The target is the HTH marR-type domain-containing protein from Bacillota.

Target sequence: MENLSPPLFCLLLKNTWQKLSRYYNQRLSGYDLSVPKALLLLEISPDGGENPKSLAAKLDLESSSMTGLLDRLAKKGLVERRPDPDDRRGILIYLTPQGIEARETIKSLVEQLDRKVQEVLPAEDIKTFRRIISVVGKQISK

Starting binder sequence: HPPSKEEQLRRLLAAYRATLAEYKAKMKEYRAVLARYKAAGGGPEADRLDAELDRMTLKIFEFRLMLRGMEAMIANH

The predicted pose of the binder on its target:
Amino acid sequence: MENLSPPLFCLLLKNTWQKLSRYYNQRLSGYDLSVPKALLLLEISPDGGENPKSLAAKLDLESSSMTGLLDRLAKKGLVERRPDPDDRRGILIYLTPQGIEARETIKSLVEQLDRKVQEVLPAEDIKTFRRIISVVGKQISK
Amino acid sequence: HPPSKEEQLRRLLAAYRATLAEYKAKMKEYRAVLARYKAAGGGPEADRLDAELDRMTLKIFEFRLMLRGMEAMIANH
Repeated sequence: MENLSPPLFCLLLKNTWQKLSRYYNQRLSGYDLSVPKALLLLEISPDGGENPKSLAAKLDLESSSMTGLLDRLAKKGLVERRPDPDDRRGILIYLTPQGIEARETIKSLVEQLDRKVQEVLPAEDIKTFRRIISVVGKQISK
Repeated sequence: HPPSKEEQLRRLLAAYRATLAEYKAKMKEYRAVLARYKAAGGGPEADRLDAELDRMTLKIFEFRLMLRGMEAMIANH
């Protein structure tokens, strides 16, 4: 038996993430979506273009992984690339009308689970959980 | 003498780093194959590779979380 595991919070988050990813993938598959595609669609503002480098940073993804994910979303007609008017070599990522619709579907699925969790957890526990996750996130971001 | 907790954590960290590198290399290969299938009109193989790339992306998120957690523990000691 191994005498050491990864930090307790990281192991708990990993295990919970695996369950959440499975839950959402099952429900997203009917819309021809997946968790990585959904996460990216949620990060793109419906009102404006997004810099691919900024999106990669927000999702903690390397540039090559972000480029690949954007290519696949563009092929599905959910995003498009437009020239950045303020950077002659830059591009901005926009949601298409189909991408906006997909984003709203994803938000609805997220809200459904949030309501179920809030029905079984006291508000104080949810507040404490948000504080703990924020602290953990800051400690592991450096 | 058994290894210290820090030594055990460093060994686990190294294993996670190696696994992450293998996943990244495999993802690069799968992207190239997917591009060929999509140039040929797509189909079930393209759909399967797209889904596999998504599964690998989820694993990347898991590995980075674990790596950053272990790195933070070492830095605090």

Every structure and every change in binding described here was computed with a structure prediction model; nothing was measured in the lab.

## Step 1: lysine 38 to serine

The first mutation replaced lysine 38, on the binder's first helix, with serine. It was predicted to improve binding, so it was carried forward and the serine variant became the incumbent. Lys38 had rested against the target's Lys75, whereas Ser38 made only slight contact with it. A likely reason is charge: both lysines are positive and repel each other, and serine removes the binder's half of that clash.

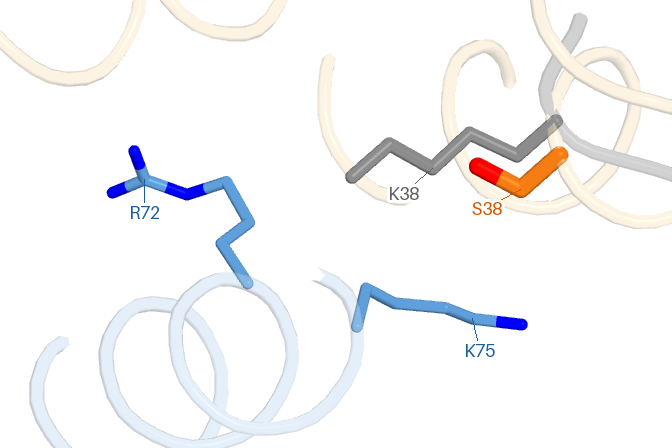
Lysine 38 to serine, with the old side chain in gray, the new one in orange and the target's Arg72 and Lys75 in blue. Here and below, any dashes link polar atoms that lie close in one sampled model; the text goes by what most predictions agree on, which may be fewer bonds.

## Step 2: lysine 5 to glutamine, aspartate 54 to glutamine, alanine 72 to leucine

This step combined one mutation on the first helix, at position 5, with two on the second, at 54 and 72. Together they were predicted to impair binding severely, and the incumbent stayed. The model gave no trustworthy placement for the variant, so its new contacts can't be described. In the incumbent, Lys5 packed on the target's Leu4 and Ala72 on its Ile140. Asp54 did more, with a hydrogen bond to Ser34 and salt bridges to Lys37 and Arg72. Glutamine is neutral and cannot form those salt bridges, which may have contributed, but the three changes were not tested apart.

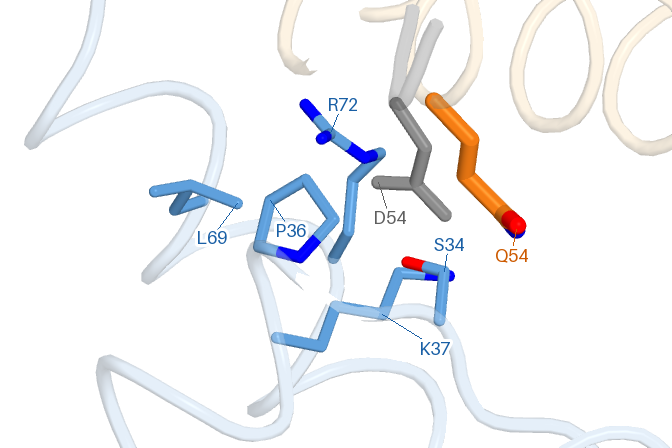
Aspartate 54 to glutamine, shown with the target's Ser34, Pro36, Lys37, Leu69 and Arg72.

## Step 3: glutamate 6 to tryptophan, arginine 31 to glutamine, leucine 53 to tyrosine

Two of these mutations were on the first helix and one, at position 53, on the second. The trio was predicted to impair binding, and the incumbent was kept. Position 6 had no steady contact with the target before or after. Arg31 had lightly touched the target's Ser64, Ser65 and Gly68, and Gln31 still brushed Ser64 and Gly68. Both Leu53 and Tyr53 packed on Arg72. These contacts changed so little that they don't explain the result.

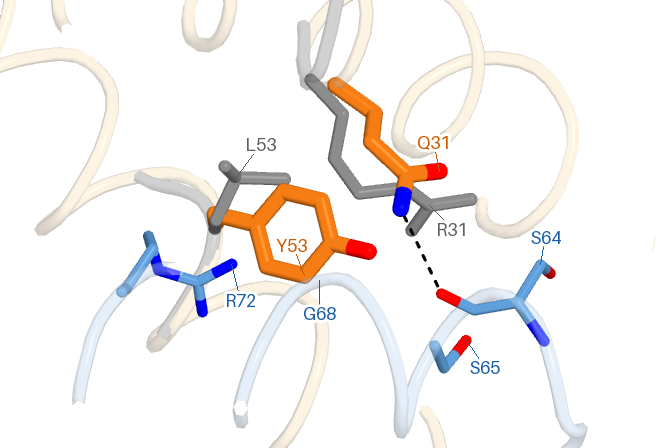
Leucine 53 to tyrosine and arginine 31 to glutamine, shown with the target's Ser64, Ser65, Gly68 and Arg72.

## Step 4: phenylalanine 61 to arginine

Here a single residue on the second helix changed from a greasy aromatic ring to a long, charged chain. Binding was predicted to be much weaker, and the mutation was dropped. Phe61 had packed on the target's Leu39 and Leu61. Arg61 kept contact with Leu61 and gained a hydrogen bond to the backbone of Leu59, but lost Leu39. Elsewhere, the binder's Leu12, Thr57 and Leu58 lost their packing on Pro6, Pro36 and Trp17, respectively. The probable problem is polarity: a positive charge is poorly suited to a site lined by leucines, and the new hydrogen bond did not make up for it.

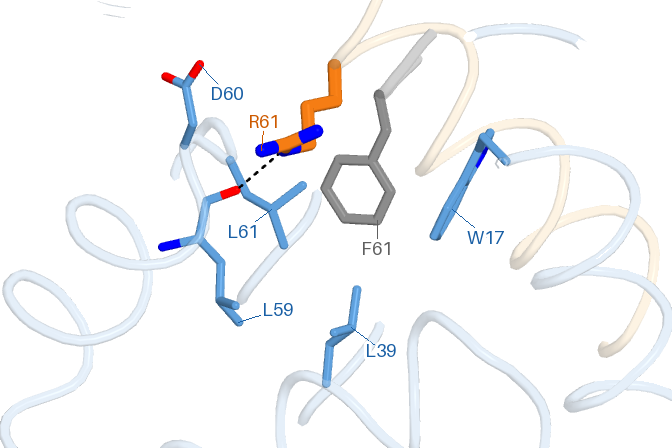
Phenylalanine 61 to arginine, shown with the target's Trp17, Leu39, Leu59, Asp60 and Leu61.

## Step 5: glutamine 8 to phenylalanine, aspartate 54 to tryptophan, methionine 66 to tryptophan

All three mutations introduced large aromatic side chains, one on the first helix and two on the second. The combination was predicted to impair binding severely, leaving the incumbent in place. Again the model could not place the variant reliably. Before the change, Gln8 packed on the target's Leu4, and Met66 sat among Pro6, Cys10, Leu11 and Lys14. Asp54 held its hydrogen bond to Ser34 and its salt bridges to Lys37 and Arg72. Tryptophan carries no charge to replace those salt bridges, a plausible factor, though the other two changes may share the blame.

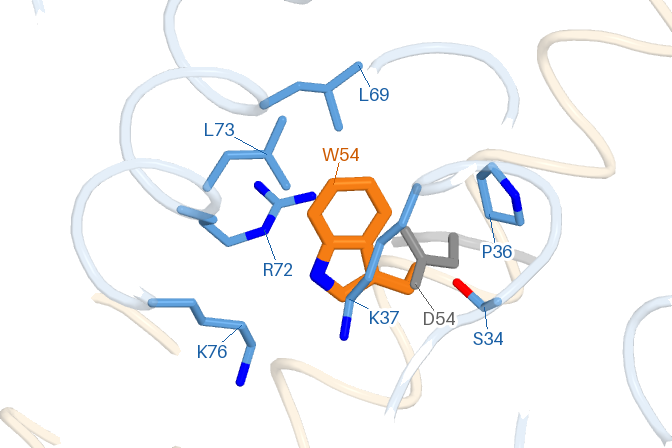
Aspartate 54 to tryptophan, shown with the target's Ser34, Pro36, Lys37, Leu69, Arg72, Leu73 and Lys76.

## Step 6: lysine 24 to alanine

This mutation cut a long, charged side chain on the first helix back to a single methyl group. Predicted binding was essentially unchanged, so alanine was not carried forward. Lys24 had formed a salt bridge with the target's Glu62, and Ala24 had no steady contact at all. Arg31 gained packing on Gly68, while Leu12 lost its packing on Pro6. The inference is that this salt bridge added little to the predicted binding.

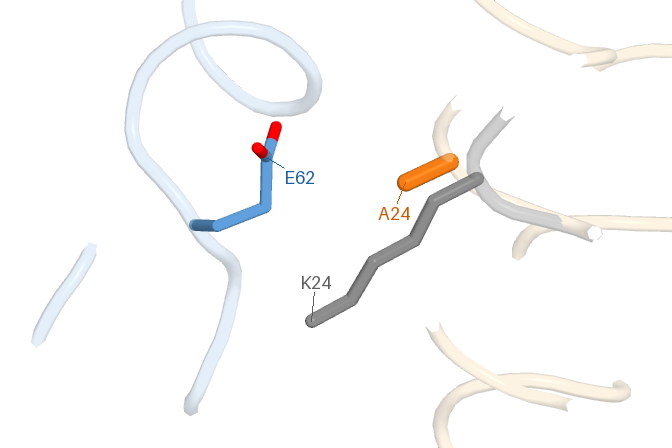
Lysine 24 to alanine, shown with the target's Glu62.

## Step 7: lysine 24 to glutamate, phenylalanine 61 to alanine, isoleucine 74 to glycine

The next variant reversed the charge at 24 and shortened two greasy residues on the second helix. It was predicted to bind less well than the incumbent, which remained. Glu24 sat close to the target's Glu62, negative beside negative. Ala61 lost the packing Phe61 had made on Leu39 and Leu61. Position 74 had no steady contact either way. Arg64 gained a salt bridge with Glu62, but Gln8 lost its packing on Leu4, and Leu12 and Met66 lost theirs on Pro6. The like charges and the missing ring could each have hurt; this step can't separate them.

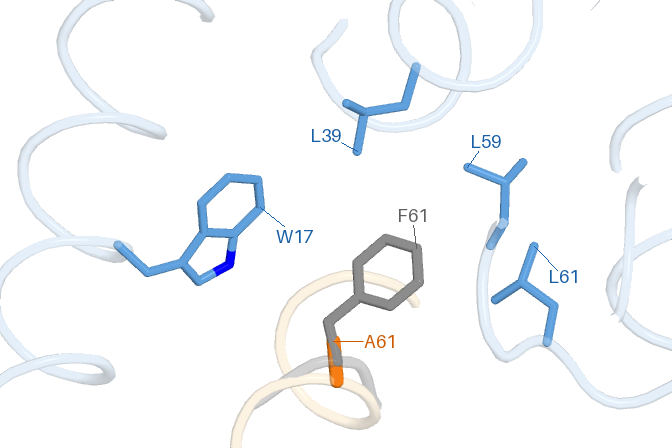
Phenylalanine 61 to alanine, shown with the target's Trp17, Leu39, Leu59 and Leu61.

## Step 8: leucine 58 to proline

Position 58 is on the second helix, and here its leucine became proline. The change was predicted to impair binding, and the incumbent held. Leu58 had packed on the target's Trp17, Val35 and Pro36; Pro58 had no steady contact, and the whole binder shifted. Tyr23 gained a hydrogen bond to Glu62, and Tyr30 gained one to Arg72 along with packing on Ser65. Meanwhile Gln8, Leu12 and Lys24 lost their packing on Leu4, Pro6 and Glu62. Proline fits poorly within a helix, which probably accounts for the disturbance.

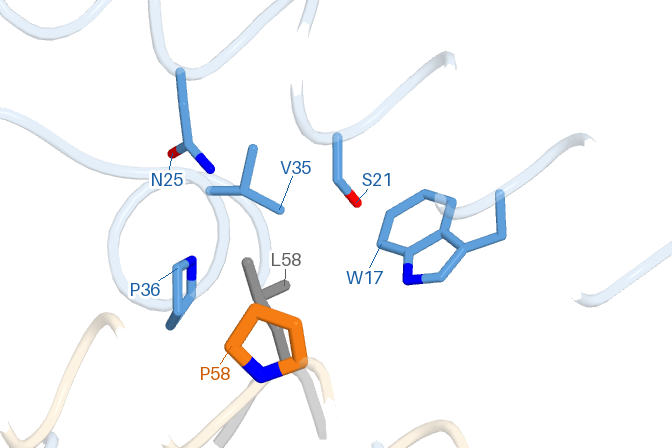
Leucine 58 to proline, shown with the target's Trp17, Ser21, Asn25, Val35 and Pro36.

## Step 9: arginine 64 to glutamate, glycine 69 to threonine, alanine 72 to isoleucine

These three mutations all fell on the second helix. Taken together, they were predicted to leave binding about where it was, and none was kept. Arg64 had formed a salt bridge with the target's Asp60 and a hydrogen bond to its backbone; Glu64 instead placed a second negative charge nearby. Thr69 packed on Leu13 and Ile140, where Gly69 had made only slight contact, and Ile72 packed on Gln139 as well as Ile140. The added packing may have offset the lost charge pairing.

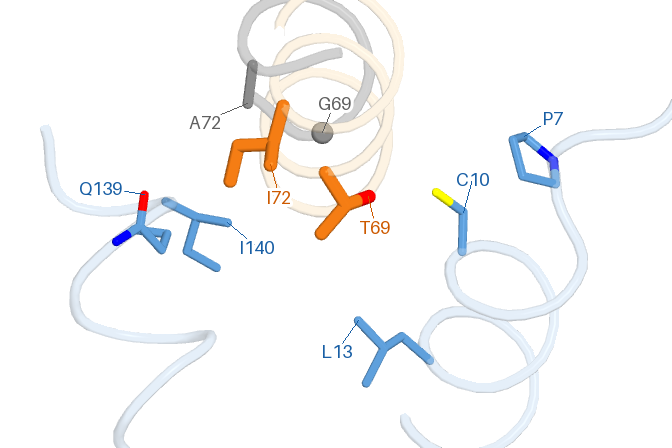
Glycine 69 to threonine and alanine 72 to isoleucine, shown with the target's Pro7, Cys10, Leu13, Gln139 and Ile140.

## Step 10: lysine 5 to asparagine, aspartate 50 to lysine, phenylalanine 61 to tyrosine

This set changed one residue on the first helix and two on the second, including a charge reversal at 50. It was predicted to impair binding severely, and the incumbent stayed. No dependable placement came out of the model. Previously, Lys5 packed on the target's Leu4, Phe61 packed on Leu39 and Leu61, and Asp50 formed salt bridges with Lys37 and Arg72. Lysine at 50 would set positive against positive, a likely contributor, but the step does not isolate it.

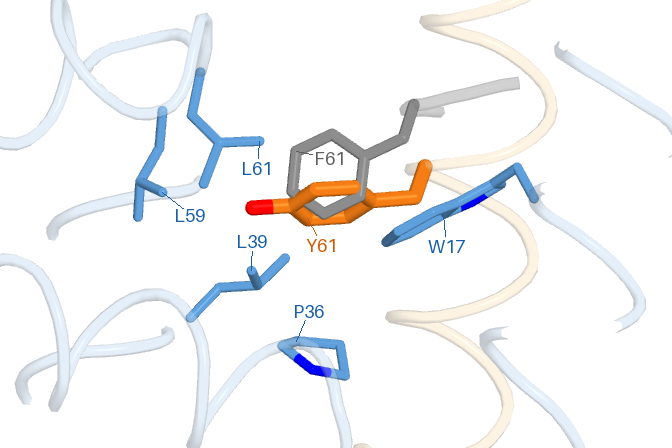
Phenylalanine 61 to tyrosine, with the variant laid onto the earlier design's pose and the target's Trp17, Pro36, Leu39, Leu59 and Leu61 drawn.

## Step 11: leucine 65 to phenylalanine

Leucine 65, on the second helix, was exchanged for a larger, aromatic residue. The predicted gain in binding was large, and Phe65 joined Ser38 in a new incumbent. Leu65 had packed on the target's Leu13 and Lys14. Phe65 packed on Leu13, Cys10 and Ile140, so the probable benefit is its greater greasy surface. Contacts on the first helix moved too: Tyr23 gained a hydrogen bond to Glu62, Met27 packed on Glu62, and Tyr30 gained a hydrogen bond to the backbone of Ser65. Lys24 lost its salt bridge with Glu62, and Leu12 its packing on Pro6.

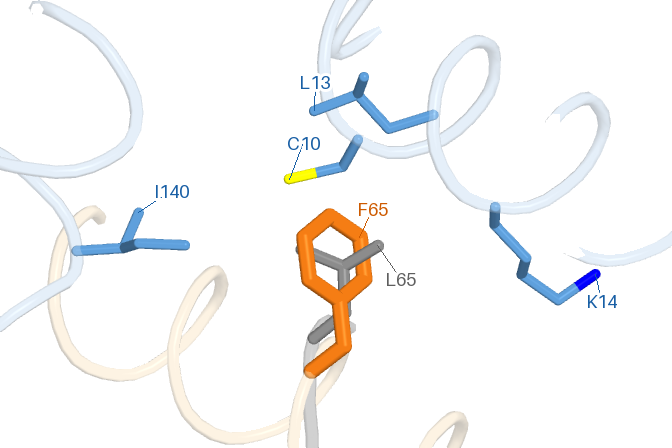
Leucine 65 to phenylalanine, shown with the target's Cys10, Leu13, Lys14 and Ile140.

## Step 12: arginine 31 to lysine

This first-helix mutation swapped one positive side chain for another. No real change in binding was predicted, and arginine was retained. Arg31 packed on the target's Ser64, while Lys31 touched it only lightly. Since the charge was the same and the contact was small to begin with, a neutral result is unsurprising.

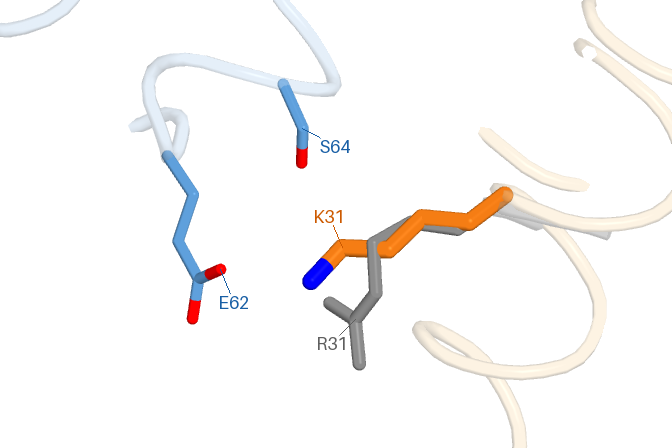
Arginine 31 to lysine, shown with the target's Glu62 and Ser64.

## Step 13: leucine 34 to glutamine

At position 34 on the first helix, a greasy side chain gave way to a polar one of similar size. Predicted binding stayed level, so the incumbent did not change. Leu34 had packed on the target's Gly68; Gln34 lightly touched Gly68 and Arg72, and Tyr30 gained a hydrogen bond to Arg72. Apparently the site does not depend on a greasy side chain here.

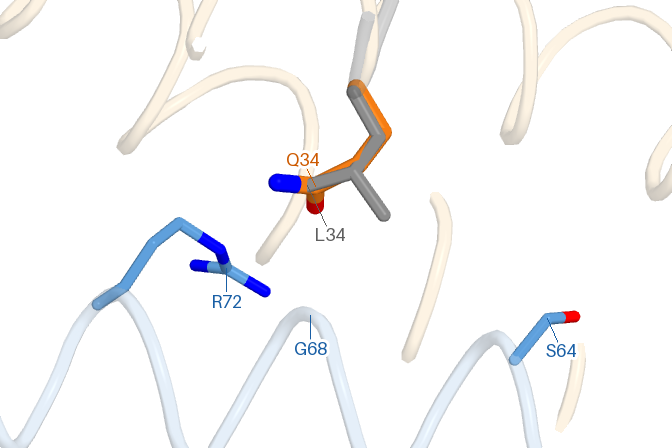
Leucine 34 to glutamine, shown with the target's Ser64, Gly68 and Arg72.

## Step 14: tyrosine 30 to phenylalanine, leucine 58 to glutamate, glutamate 62 to aspartate

One first-helix mutation was joined by two on the second helix. The combination was predicted to bind about as well as the incumbent and was not adopted. Phe30 still packed on the target's Ser65 but lost the hydrogen bond to its backbone. Glu58 gave up packing on Val35, kept Pro36 and gained hydrogen bonds to Ser21 and Asn25. The shorter Asp62 barely reached Gln18, losing a hydrogen bond there and packing on Trp17. The new polar contacts at 58 may have balanced losses at the other two positions.

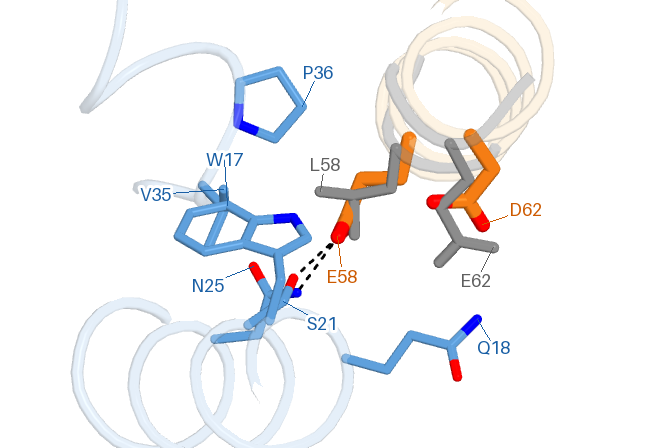
Leucine 58 to glutamate and glutamate 62 to aspartate, shown with the target's Trp17, Gln18, Ser21, Asn25, Val35 and Pro36.

## Step 15: phenylalanine 61 to tryptophan

Position 61 came up again, this time trading one aromatic residue for a larger one. Binding was predicted to be about the same, and phenylalanine remained. Trp61 kept the packing on the target's Pro36, Leu39 and Leu61, then added Trp17 and a hydrogen bond to the backbone of Leu59. Those extra contacts brought no clear predicted gain, and the contacts alone don't say why.

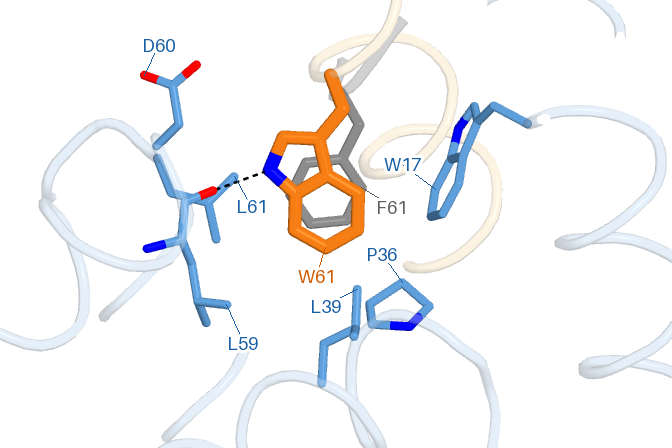
Phenylalanine 61 to tryptophan, shown with the target's Trp17, Pro36, Leu39, Leu59, Asp60 and Leu61.

## Step 16: arginine 11 to histidine, leucine 34 to methionine, arginine 68 to methionine

Two first-helix residues and one on the second helix changed here. The trio had no appreciable effect on predicted binding, and the incumbent stood. Arg11 had only grazed the target's Glu2 and Leu4, and His11 had no steady contact. Met34 kept packing on Gly68 and added Arg72. Met68 still packed on Ile140 but lost Arg68's salt bridge with Asp60. The extra packing at 34 may have compensated for that loss.

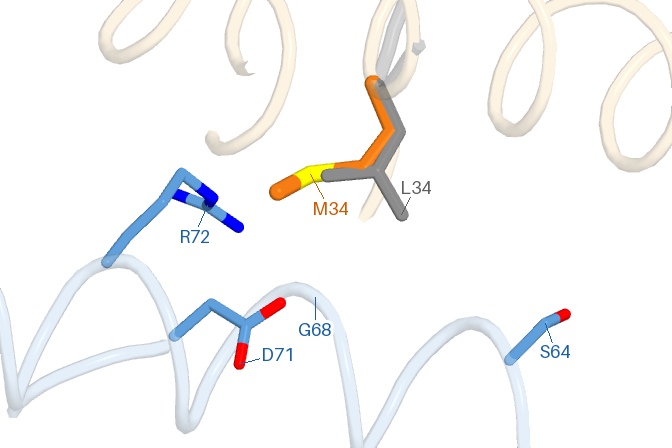
Leucine 34 to methionine, shown with the target's Ser64, Gly68, Asp71 and Arg72.

## Step 17: tyrosine 30 to glutamine, leucine 34 to glutamine, leucine 58 to glutamate

This variant made three positions more polar, two on the first helix and one on the second. It was predicted to improve binding, and all three mutations were carried into a new incumbent. Gln30 formed a hydrogen bond to the target's Ser65. Gln34 packed on Gly68 and formed a hydrogen bond to Arg72. Glu58 kept Pro36 and gained a hydrogen bond to Asn25. Polar partners for polar target residues are a reasonable explanation, but the credit belongs to the set: glutamine 34 alone had made no real difference in step 13.

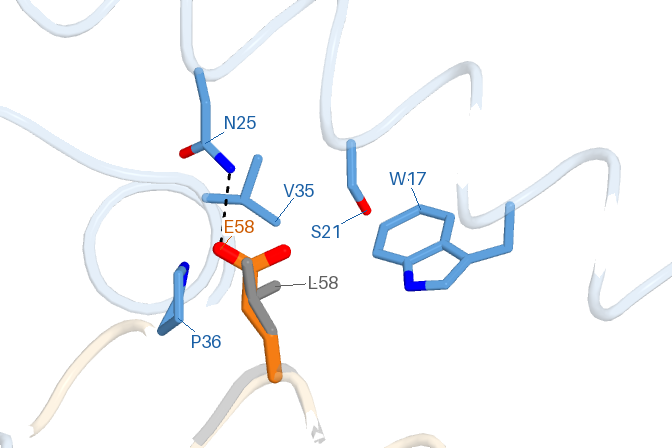
Leucine 58 to glutamate, shown with the target's Trp17, Ser21, Asn25, Val35 and Pro36.

## Step 18: aspartate 54 to isoleucine

Aspartate 54 was now changed on its own, to a greasy residue. The mutation was predicted to impair binding severely, and aspartate stayed. The model offered no reliable placement for the variant. Asp54 had formed a hydrogen bond to the target's Ser34 and salt bridges to Lys37 and Arg72. Isoleucine, uncharged and nonpolar, can supply neither, which is the likely cause.

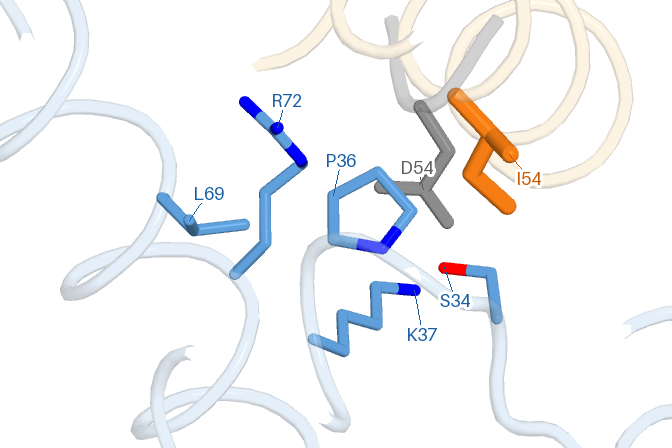
Aspartate 54 to isoleucine, shown with the target's Ser34, Pro36, Lys37, Leu69 and Arg72.

## Step 19: glutamine 34 to phenylalanine

The last mutation put a bulky aromatic ring at position 34. Predicted binding fell sharply, and glutamine was kept. Gln34 had packed on the target's Gly68 and formed a hydrogen bond to Arg72; Phe34 packed on Arg72 alone. Nearby, Gln30 lost its hydrogen bond to Ser65 and Tyr23 its hydrogen bond to Glu62, while Lys24 regained a salt bridge with Glu62. Because leucine and methionine had been tolerated here, the ring's bulk is a likelier culprit than its greasiness.

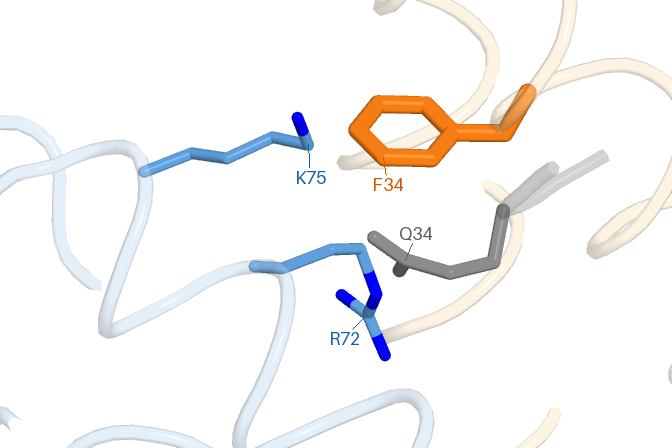
Glutamine 34 to phenylalanine, with the old binder laid onto the new pose and the target's Arg72 and Lys75 drawn.

## The best design

The best design overall was the incumbent from step 17. It carries serine 38, phenylalanine 65, glutamine 30, glutamine 34 and glutamate 58, and its predicted binding is far better than that of the starting design.

Final binder sequence: HPPSKEEQLRRLLAAYRATLAEYKAKMKEQRAVQARYSAAGGGPEADRLDAELDRMTEKIFEFRFMLRGMEAMIANH

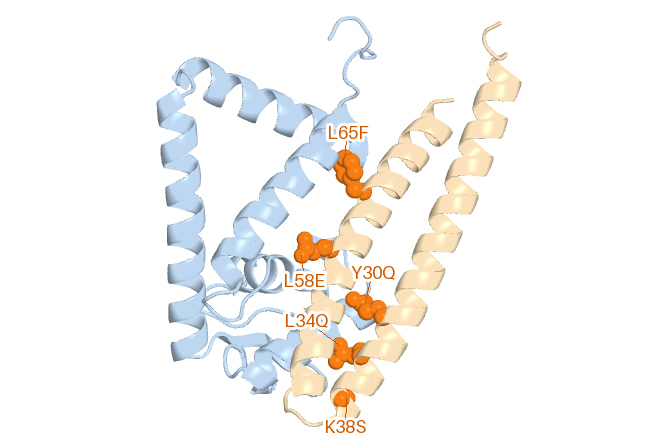
The whole final complex, with the target in pale blue, the binder in pale orange and the side chains that differ from the start as orange spheres.

## What this target wants from a binder

The predictions favor a second helix that carries most of the interface. Position 54 should be aspartate, facing the target's Ser34, Lys37 and Arg72: every neutral replacement went with a severe predicted loss, and isoleucine did so alone. An acid at 50 makes similar salt bridges, though its reversal was tested only in company.

Position 65 favors phenylalanine, against Cys10, Leu13 and Lys14. Position 61 suits a large aromatic side chain near Pro36, Leu39 and Leu61. Phenylalanine and tryptophan were predicted to do about equally well, while arginine was strongly disfavored. Alanine and tyrosine appeared only in losing combinations, so their own effects remain open. Position 58 accepts leucine or glutamate but not proline.

On the first helix, the predictions favor modest, polar side chains. Glutamine at 30 and 34 can reach Ser65 and Arg72, although its benefit appeared only alongside glutamate 58. Phenylalanine at 34 is best avoided. Serine at 38 was preferred to lysine, in keeping with a general caution about placing positive charge beside the target's Lys37, Arg72 and Lys75. Positions 24 and 31 look more forgiving, since alanine at 24 and lysine at 31 changed little.